# Mutating a minibinder against a DKNYY family protein

The target is a DKNYY family protein from Prevotellaceae.

Target sequence: MVAMMGITQLTNAQRYEIDHDRVYFDRELLKYADAHTFRDLGCGYAKDMYNVYMDGRVLENVDPASFRLKESTSWRNRKGINEPLSSIRGYYKTKFNVYYGDKKIDAVPGSFKELGGGYAKDAFNVFYYGEKIKGAMATSFKYKGNGYAEDSFDVYYRGKKIE

Starting binder: WSEQEIRGMEQTQEQMENMTISQAEKELRNLEQALANEKDEFVKSLTRPRISVAKLEIAKKKAKAQ

Modelled complex:
């Protein structure tokens, strides 16, 4: 007798796939996804530094810097747990410093505020995911949603001035 | 002035270096509005010197245009 088929039902539980600099959902290219920062959060959710996705669709007006799935101790929700939430950090400040993740950034805590969408500013500078945006005017800088921001002089997309 | 105040003043001067008079006046209005809307005294203390520098830079630009 041929060995009984030890065929486990090989199911691809991962619906998001990263291949070099491209990301796919159910084999369909996610045209705007950033493979280098892409994280599969489980339960059909994923995010990169620009967007949050649900079943391959970009969620409008959702801030990826602060988006998280709540950890669950429920047996029904154990499959949705990806990484410990403590390993996913956004902006935070102490009395003397401001950080993005584990990186200290050049921002003044007393004037620092998050704007949404990974954008933040203090009195002097504007940041996108902790990286200073050269030339952005902090005095008038505001987040418009979906990766777009502007100041009195220019428009920015994904932390870069649109030319 | 404190180190933070000086840094803000220098940054404002650098930002305005290549602005037209119209652009510089727009930024001055932005600074004045930021001061008027701000409730935190520390942030206000950083903004006031920047306003002073902006006014000086505009005056310099107007003098050169004569």
């Amino acid at each position: 007798m041929v060995a009984m088929m030890g065929i486990t039902q090989l199911t691809n539980a991962q619906r998001y796939e990263i291949d070099h600099d491209r990301v796919y959902f159910d084999r369909e290219l996610l045209k705007y996804a950033d493979a280098h920062t892409f994280r599969d959060l489980g339960c059909g959710y994923a995010k990169d530094m620009y967007n949050v996705y649900m079943d391959g669709r970009v969620l409008e007006n959702v801030d990826p810097a602060s988006f998280r799935l709540k950890e669950s101790t429920s047996w029904r929700n154990r499959k949705g747990i990806n990484e410990p939430l403590s390993s996913i950090r956004g902006y935070y400040k102490t009395k003397f410093n401001v950080y993005y993740g584990d990186k200290k950034i050049d921002a003044v805590p007393g004037s620092f505020k998050e704007l949404g969408g990974g954008y933040a500013k203090d009195a002097f500078n504007v940041f996108y995911y902790g990286e200073k945006i050269k030339g952005a005017m902090a005095t008038s800088f505001k987040y418009k949603g979906n990766g777009y921001a502007e100041d009195s002089f220019d428009v920015y997309y994904r932390g870069k001035k649109i030319e | 002035w404190s180190e933070q105040e000086i840094r803000g003043m220098e940054q404002t001067q650098e930002q305005m270096e290549n602005m037209t008079i119209s652009q510089a006046e727009k930024e001055l209005r932005n600074l004045e509005q930021a001061l008027a809307n701000e409730k935190d005294e520390f942030v206000k203390s950083l903004t006031r010197p920047r306003i002073s520098v902006a006014k000086l830079e505009i005056a310099k630009k107007k003098a050169k245009a004569q």

All structures and outcomes here were computed, and none was measured.

## 1. K26N

Looking at K26N, the predicted binding verdict was unfavorable. Binder Lys26, in helix 2, had rested against target Ser152 and hydrogen-bonded to its backbone. Asparagine only grazed that serine, probably for lack of reach, and binder Asn30 lost its hydrogen bond to it too.

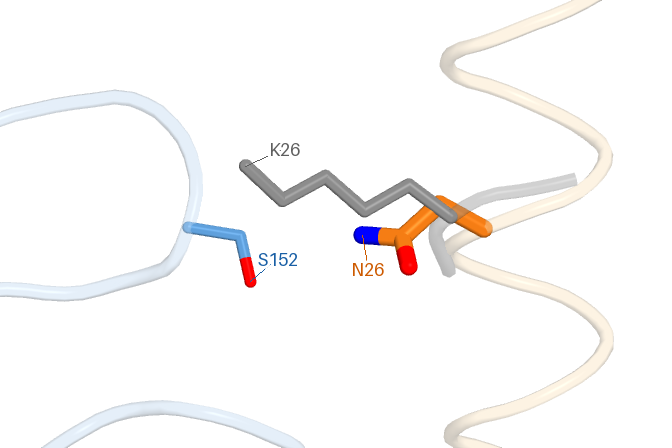
K26N beside target Ser152, with the old side chain gray, the new one orange and the target blue. Dashes in these pictures mark polar contacts in a single prediction; some don't hold up in repeat predictions, and the text doesn't count them.

## 2. F42D and R50F

Variant F42D/R50F was predicted to be strongly affinity-lowering. In binder helix 3, Phe42 had leaned on target Val108, while Arg50 lay against target Phe124 and hydrogen-bonded to the backbone of target Ala123. The variant could not be placed reliably, and neither mutation can be singled out.

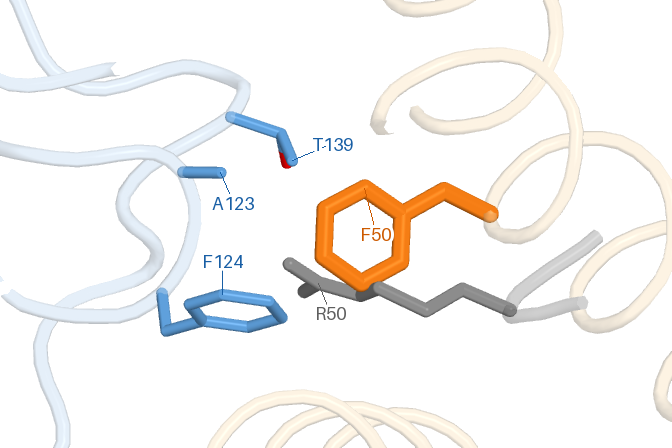
R50F with target Ala123, Phe124 and Thr139.

## 3. N30L and R50K

For the N30L/R50K variant, expected binding was far weaker than that of the best design so far. Leucine cannot make binder Asn30's hydrogen bond to target Ser152, and lysine lacks the flat guanidinium group that may have suited target Phe124. With no dependable model of the complex, either could be responsible.

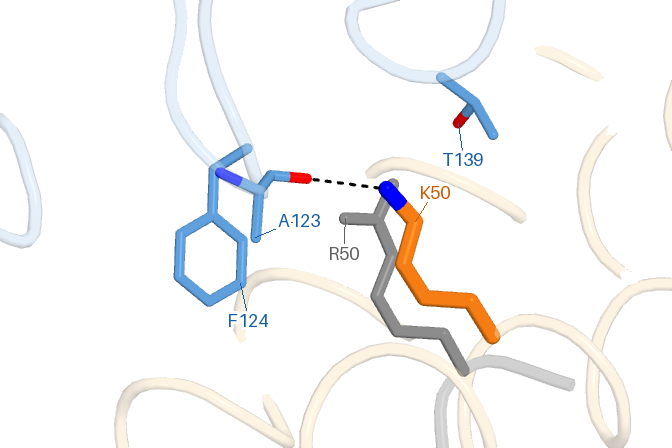
R50K with target Ala123, Phe124 and Thr139.

## 4. V43Y

When V43Y was applied, predicted binding weakened sharply. Binder Val43, in helix 3, had sat against target Ser111. No convincing bound arrangement emerged with tyrosine, perhaps because its ring needed more room.

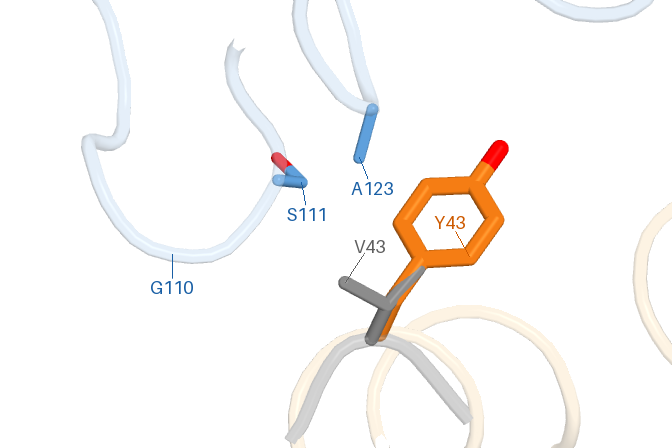
V43Y near target Gly110, Ser111 and Ala123.

## 5. E27F and L46F

Variant E27F/L46F gave a large predicted affinity loss. Binder Glu27, in helix 2, had touched target Met137 and Thr139, hydrogen-bonding to the latter, while binder Leu46, in helix 3, only brushed target Val108 and Phe124. Losing that bond or adding bulk could have hurt, but the new complex was too uncertain to tell.

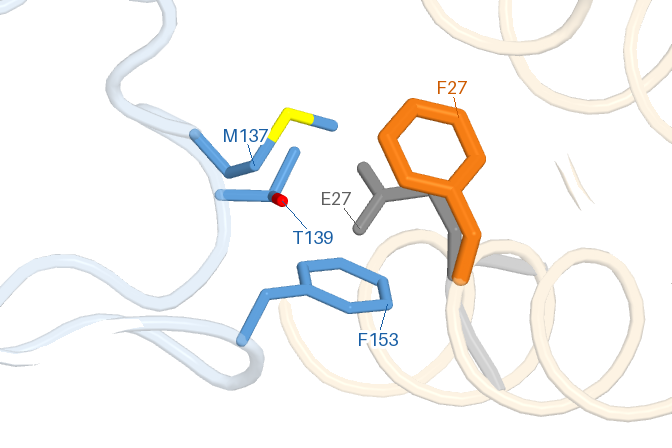
E27F overlaid on the earlier pose, with target Met137, Thr139 and Phe153.

## 6. F42V

By prediction, F42V left the binder holding the target about as tightly, and it was not kept. Binder Phe42's contact with target Val108 disappeared and valine found no lasting replacement, so that contact apparently contributed little.

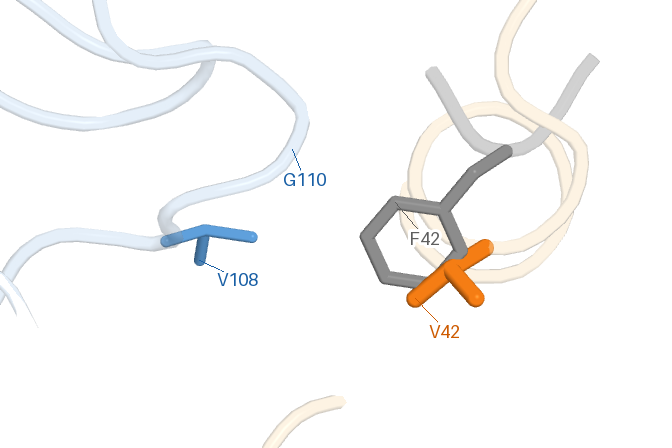
F42V near target Val108 and Gly110.

## 7. E27D

Looking at E27D, the computed verdict was strongly unfavorable. Aspartate kept binder Glu27's charge, yet no trustworthy pose emerged. Being one carbon shorter, it may have been unable to lie along target Met137 and still hydrogen-bond to target Thr139.

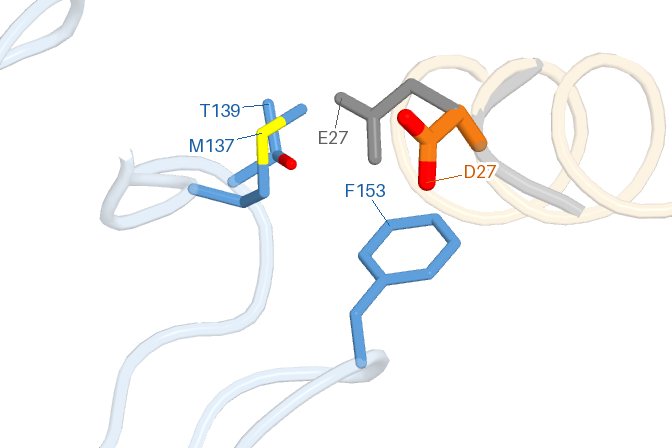
E27D overlaid on the earlier pose, with target Met137, Thr139 and Phe153.

## 8. M9F

Variant M9F was predicted to be affinity-enhancing and became the best design so far. Neither side chain at this helix 1 position touched the target consistently, although binder Asn30 gained packing against target Thr139. The ring may have adjusted how the helices sat, but the contacts do not really explain the gain.

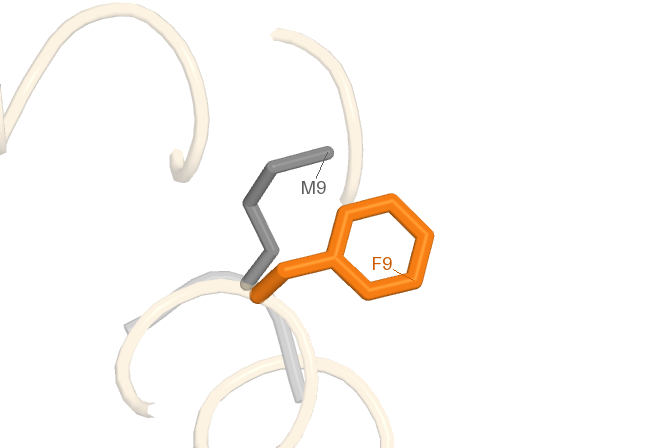
M9F with the old binder overlaid on the new pose and no target residue near enough to draw.

## 9. Q4R and K64A

For the Q4R/K64A variant, expected binding was stronger than with M9F alone, and both mutations were carried forward. In binder helix 1, Gln4 had skimmed target Val108, and arginine also brushed target Phe96. Binder position 64, in helix 3, made no lasting contact before or after. Such faint changes cannot tell us which mutation helped.

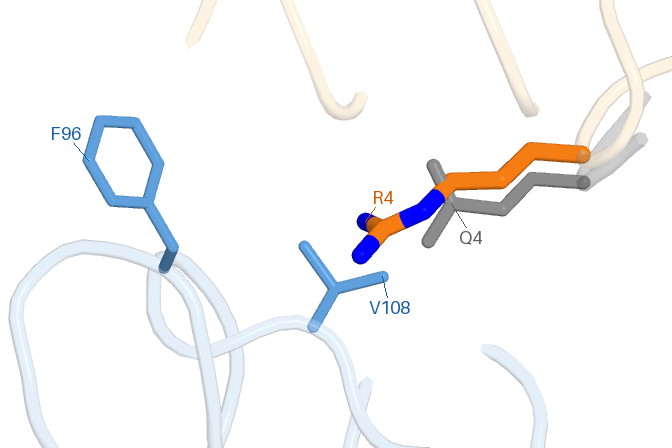
Q4R near target Phe96 and Val108.

## 10. R50Q

When R50Q was applied, predicted binding strengthened greatly, and the mutation was kept. By this stage, binder Arg50 only lay against target Phe124. Glutamine preserved that packing and restored the hydrogen bond to the backbone of target Ala123.

Elsewhere, binder Arg4 gained hydrogen bonds to the target's Phe96 backbone and Asn97, plus packing on its Ala107. Binder Glu27 and Leu46 lost packing on target Thr139 and Phe124, respectively. The shorter, neutral amide may have let the binder settle with helix 1 better engaged.

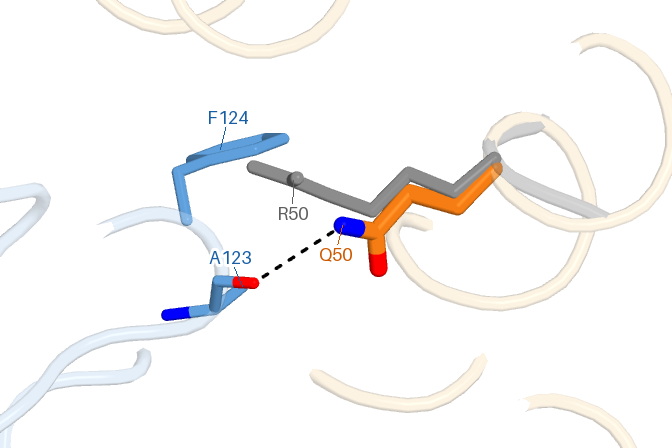
R50Q with target Ala123 and Phe124, the old binder overlaid on the new pose.

## 11. G8A

Variant G8A gave a large predicted affinity loss. Binder Gly8, in helix 1, had scarcely met target Phe124, whereas alanine pressed against it, as binder Leu46 now did too. Added contact is not always useful: the methyl group may have crowded the ring.

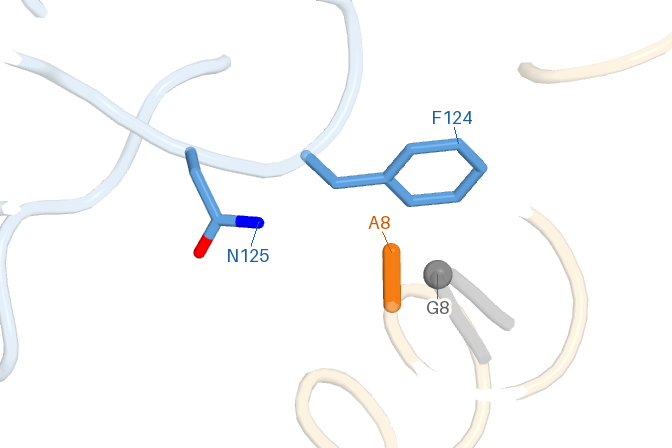
G8A beside target Phe124 and Asn125.

## 12. L46I

L46I left modelled binding about as tight, so leucine stayed. Binder Leu46 had rested on target Ala123, and isoleucine reached target Phe124 as well. The site seemed to accept either aliphatic shape without rewarding the extra contact.

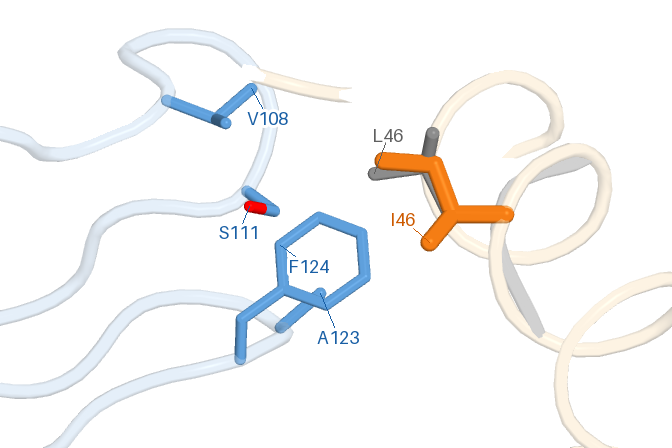
L46I among target Val108, Ser111, Ala123 and Phe124.

## 13. M19Y

Looking at M19Y, the predicted verdict was heavily unfavorable. Met19, in a binder loop, had nestled against target Met137 and Phe153, and the variant had no reliable placement. A flexible chain plausibly fits this hydrophobic patch better than a rigid ring with a polar tip.

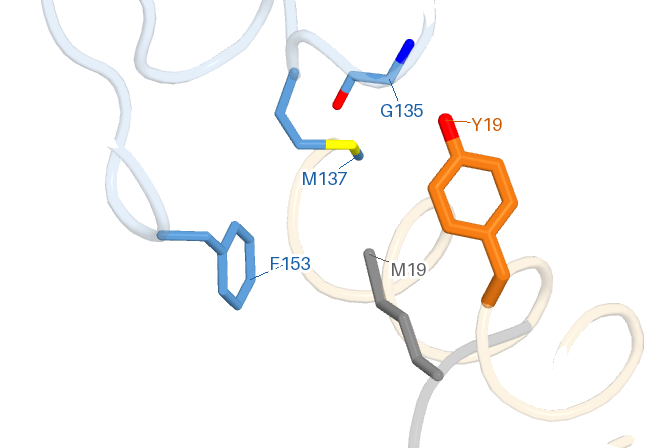
M19Y overlaid on the earlier pose, with target Gly135, Met137 and Phe153.

## 14. Q11Y

Variant Q11Y was computed to be severely affinity-lowering. Binder Gln11, in helix 1, had hydrogen-bonded to the target's Phe124 backbone and Asn125. Tyrosine probably could not reproduce the amide's geometry, though there was no credible complex to inspect.

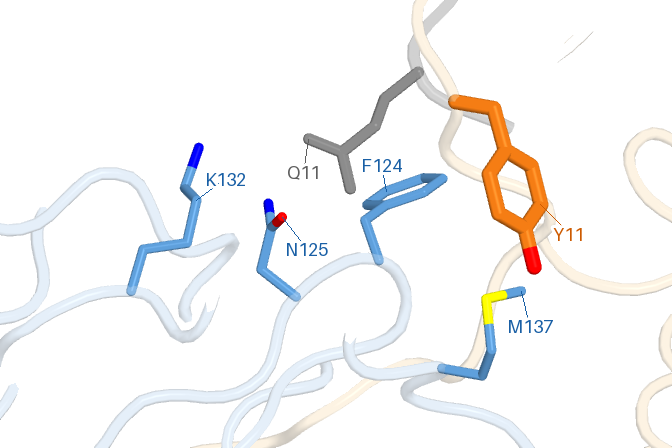
Q11Y overlaid on the earlier pose, with target Phe124, Asn125, Lys132 and Met137.

## 15. R4H and L46F

For the R4H/L46F variant, expected binding was weaker than that of the best design so far. Binder Arg4 had formed a salt bridge with target Asp106, packed along target Asp106 to Val108, and hydrogen-bonded to the target's Asn97 and its Phe96 and Ala107 backbones. Histidine, shorter and mostly neutral, managed only packing and a hydrogen bond with Asp106.

Binder Phe46 spread across target Val108, Ser111, Ala123 and Phe124, while binder Phe42 came off Val108. Losing the arginine network is a plausible cause, but neither mutation was tested alone.

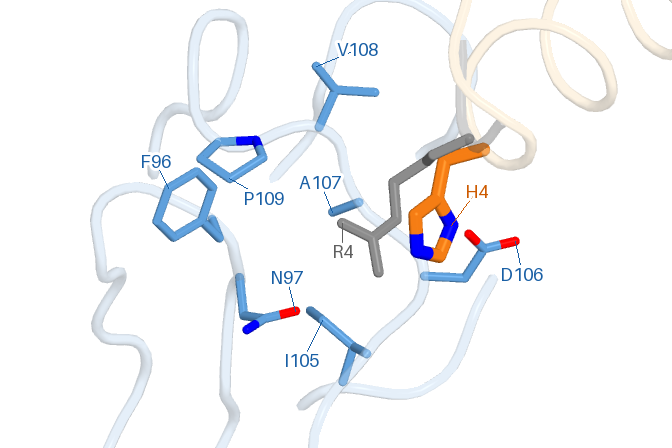
R4H with target Phe96, Asn97 and Ile105 through Pro109.

## 16. Q11K and E27Y

When Q11K and E27Y were applied, predicted binding fell steeply. Binder Lys11 kept the hydrogen bond to target Phe124's backbone but traded target Asn125 for the backbone of Ala136. Binder Tyr27 lay against target Met137 and Phe153, without the hydrogen bond to Thr139.

Among other shifts, binder Arg4, Glu5 and Gln15 lost packing on target Ala107, Val108 and Met137, respectively. The new contacts apparently did not repay the losses, though the blame cannot be divided between the mutations.

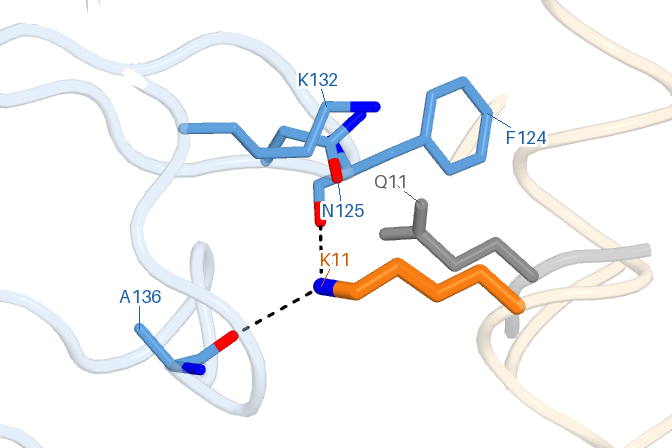
Q11K with target Phe124, Asn125, Lys132 and Ala136.

## 17. R7Q

R7Q left predicted binding about as tight and was not adopted. Binder Arg7, in helix 1, gave up its salt bridge with target Asp106, glutamine found no stable partner, and binder Arg4 came near the like-charged target Lys104. The bridge seemed dispensable, perhaps because Arg4 also paired with that aspartate.

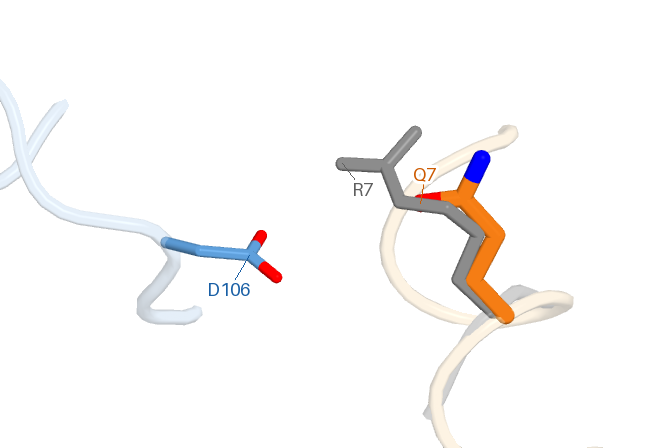
R7Q beside target Asp106.

## The final design and what this target wants

Design 10 was the best overall, carrying Q4R, M9F, R50Q and K64A. It was predicted to bind far better than the start, with a confidently modelled interface in which binder Phe9 now touched target Phe124.

Final binder: WSEREIRGFEQTQEQMENMTISQAEKELRNLEQALANEKDEFVKSLTRPQISVAKLEIAKKKAAAQ

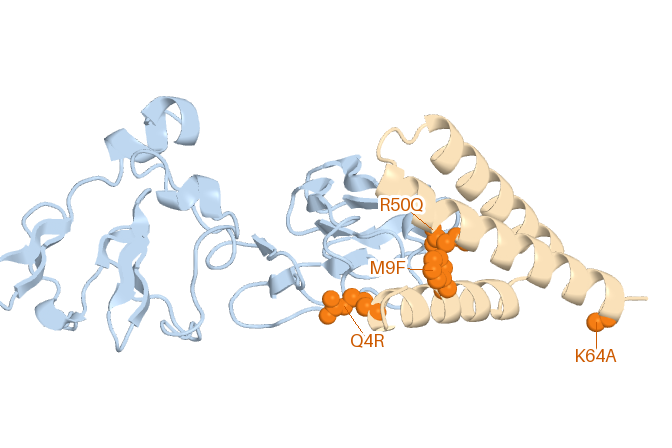
The final complex, with the target pale blue, the binder pale orange and the mutated side chains as orange spheres.

The predictions favor well-placed hydrogen bonds around target Phe124: glutamine at binder positions 11 and 50 to engage the target's Ala123 to Asn125 loop, with glycine at 8 leaving room. They also favor binder Arg4 reaching target Asp106 and nearby backbone, and Phe9, although its role is unclear.

Across target Met137, Thr139, Ser152 and Phe153, they favor long, flexible binder side chains: Met19 for hydrophobic packing, and Lys26 and Glu27 for hydrogen bonds. Binder positions 7, 42 and 46 each tolerated a substitution.

The predictions argue against shortening binder Lys26 or Glu27, enlarging Gly8, or putting tyrosine at 11, 19 or 43. On this target, extra contacts alone were a poor guide to predicted affinity.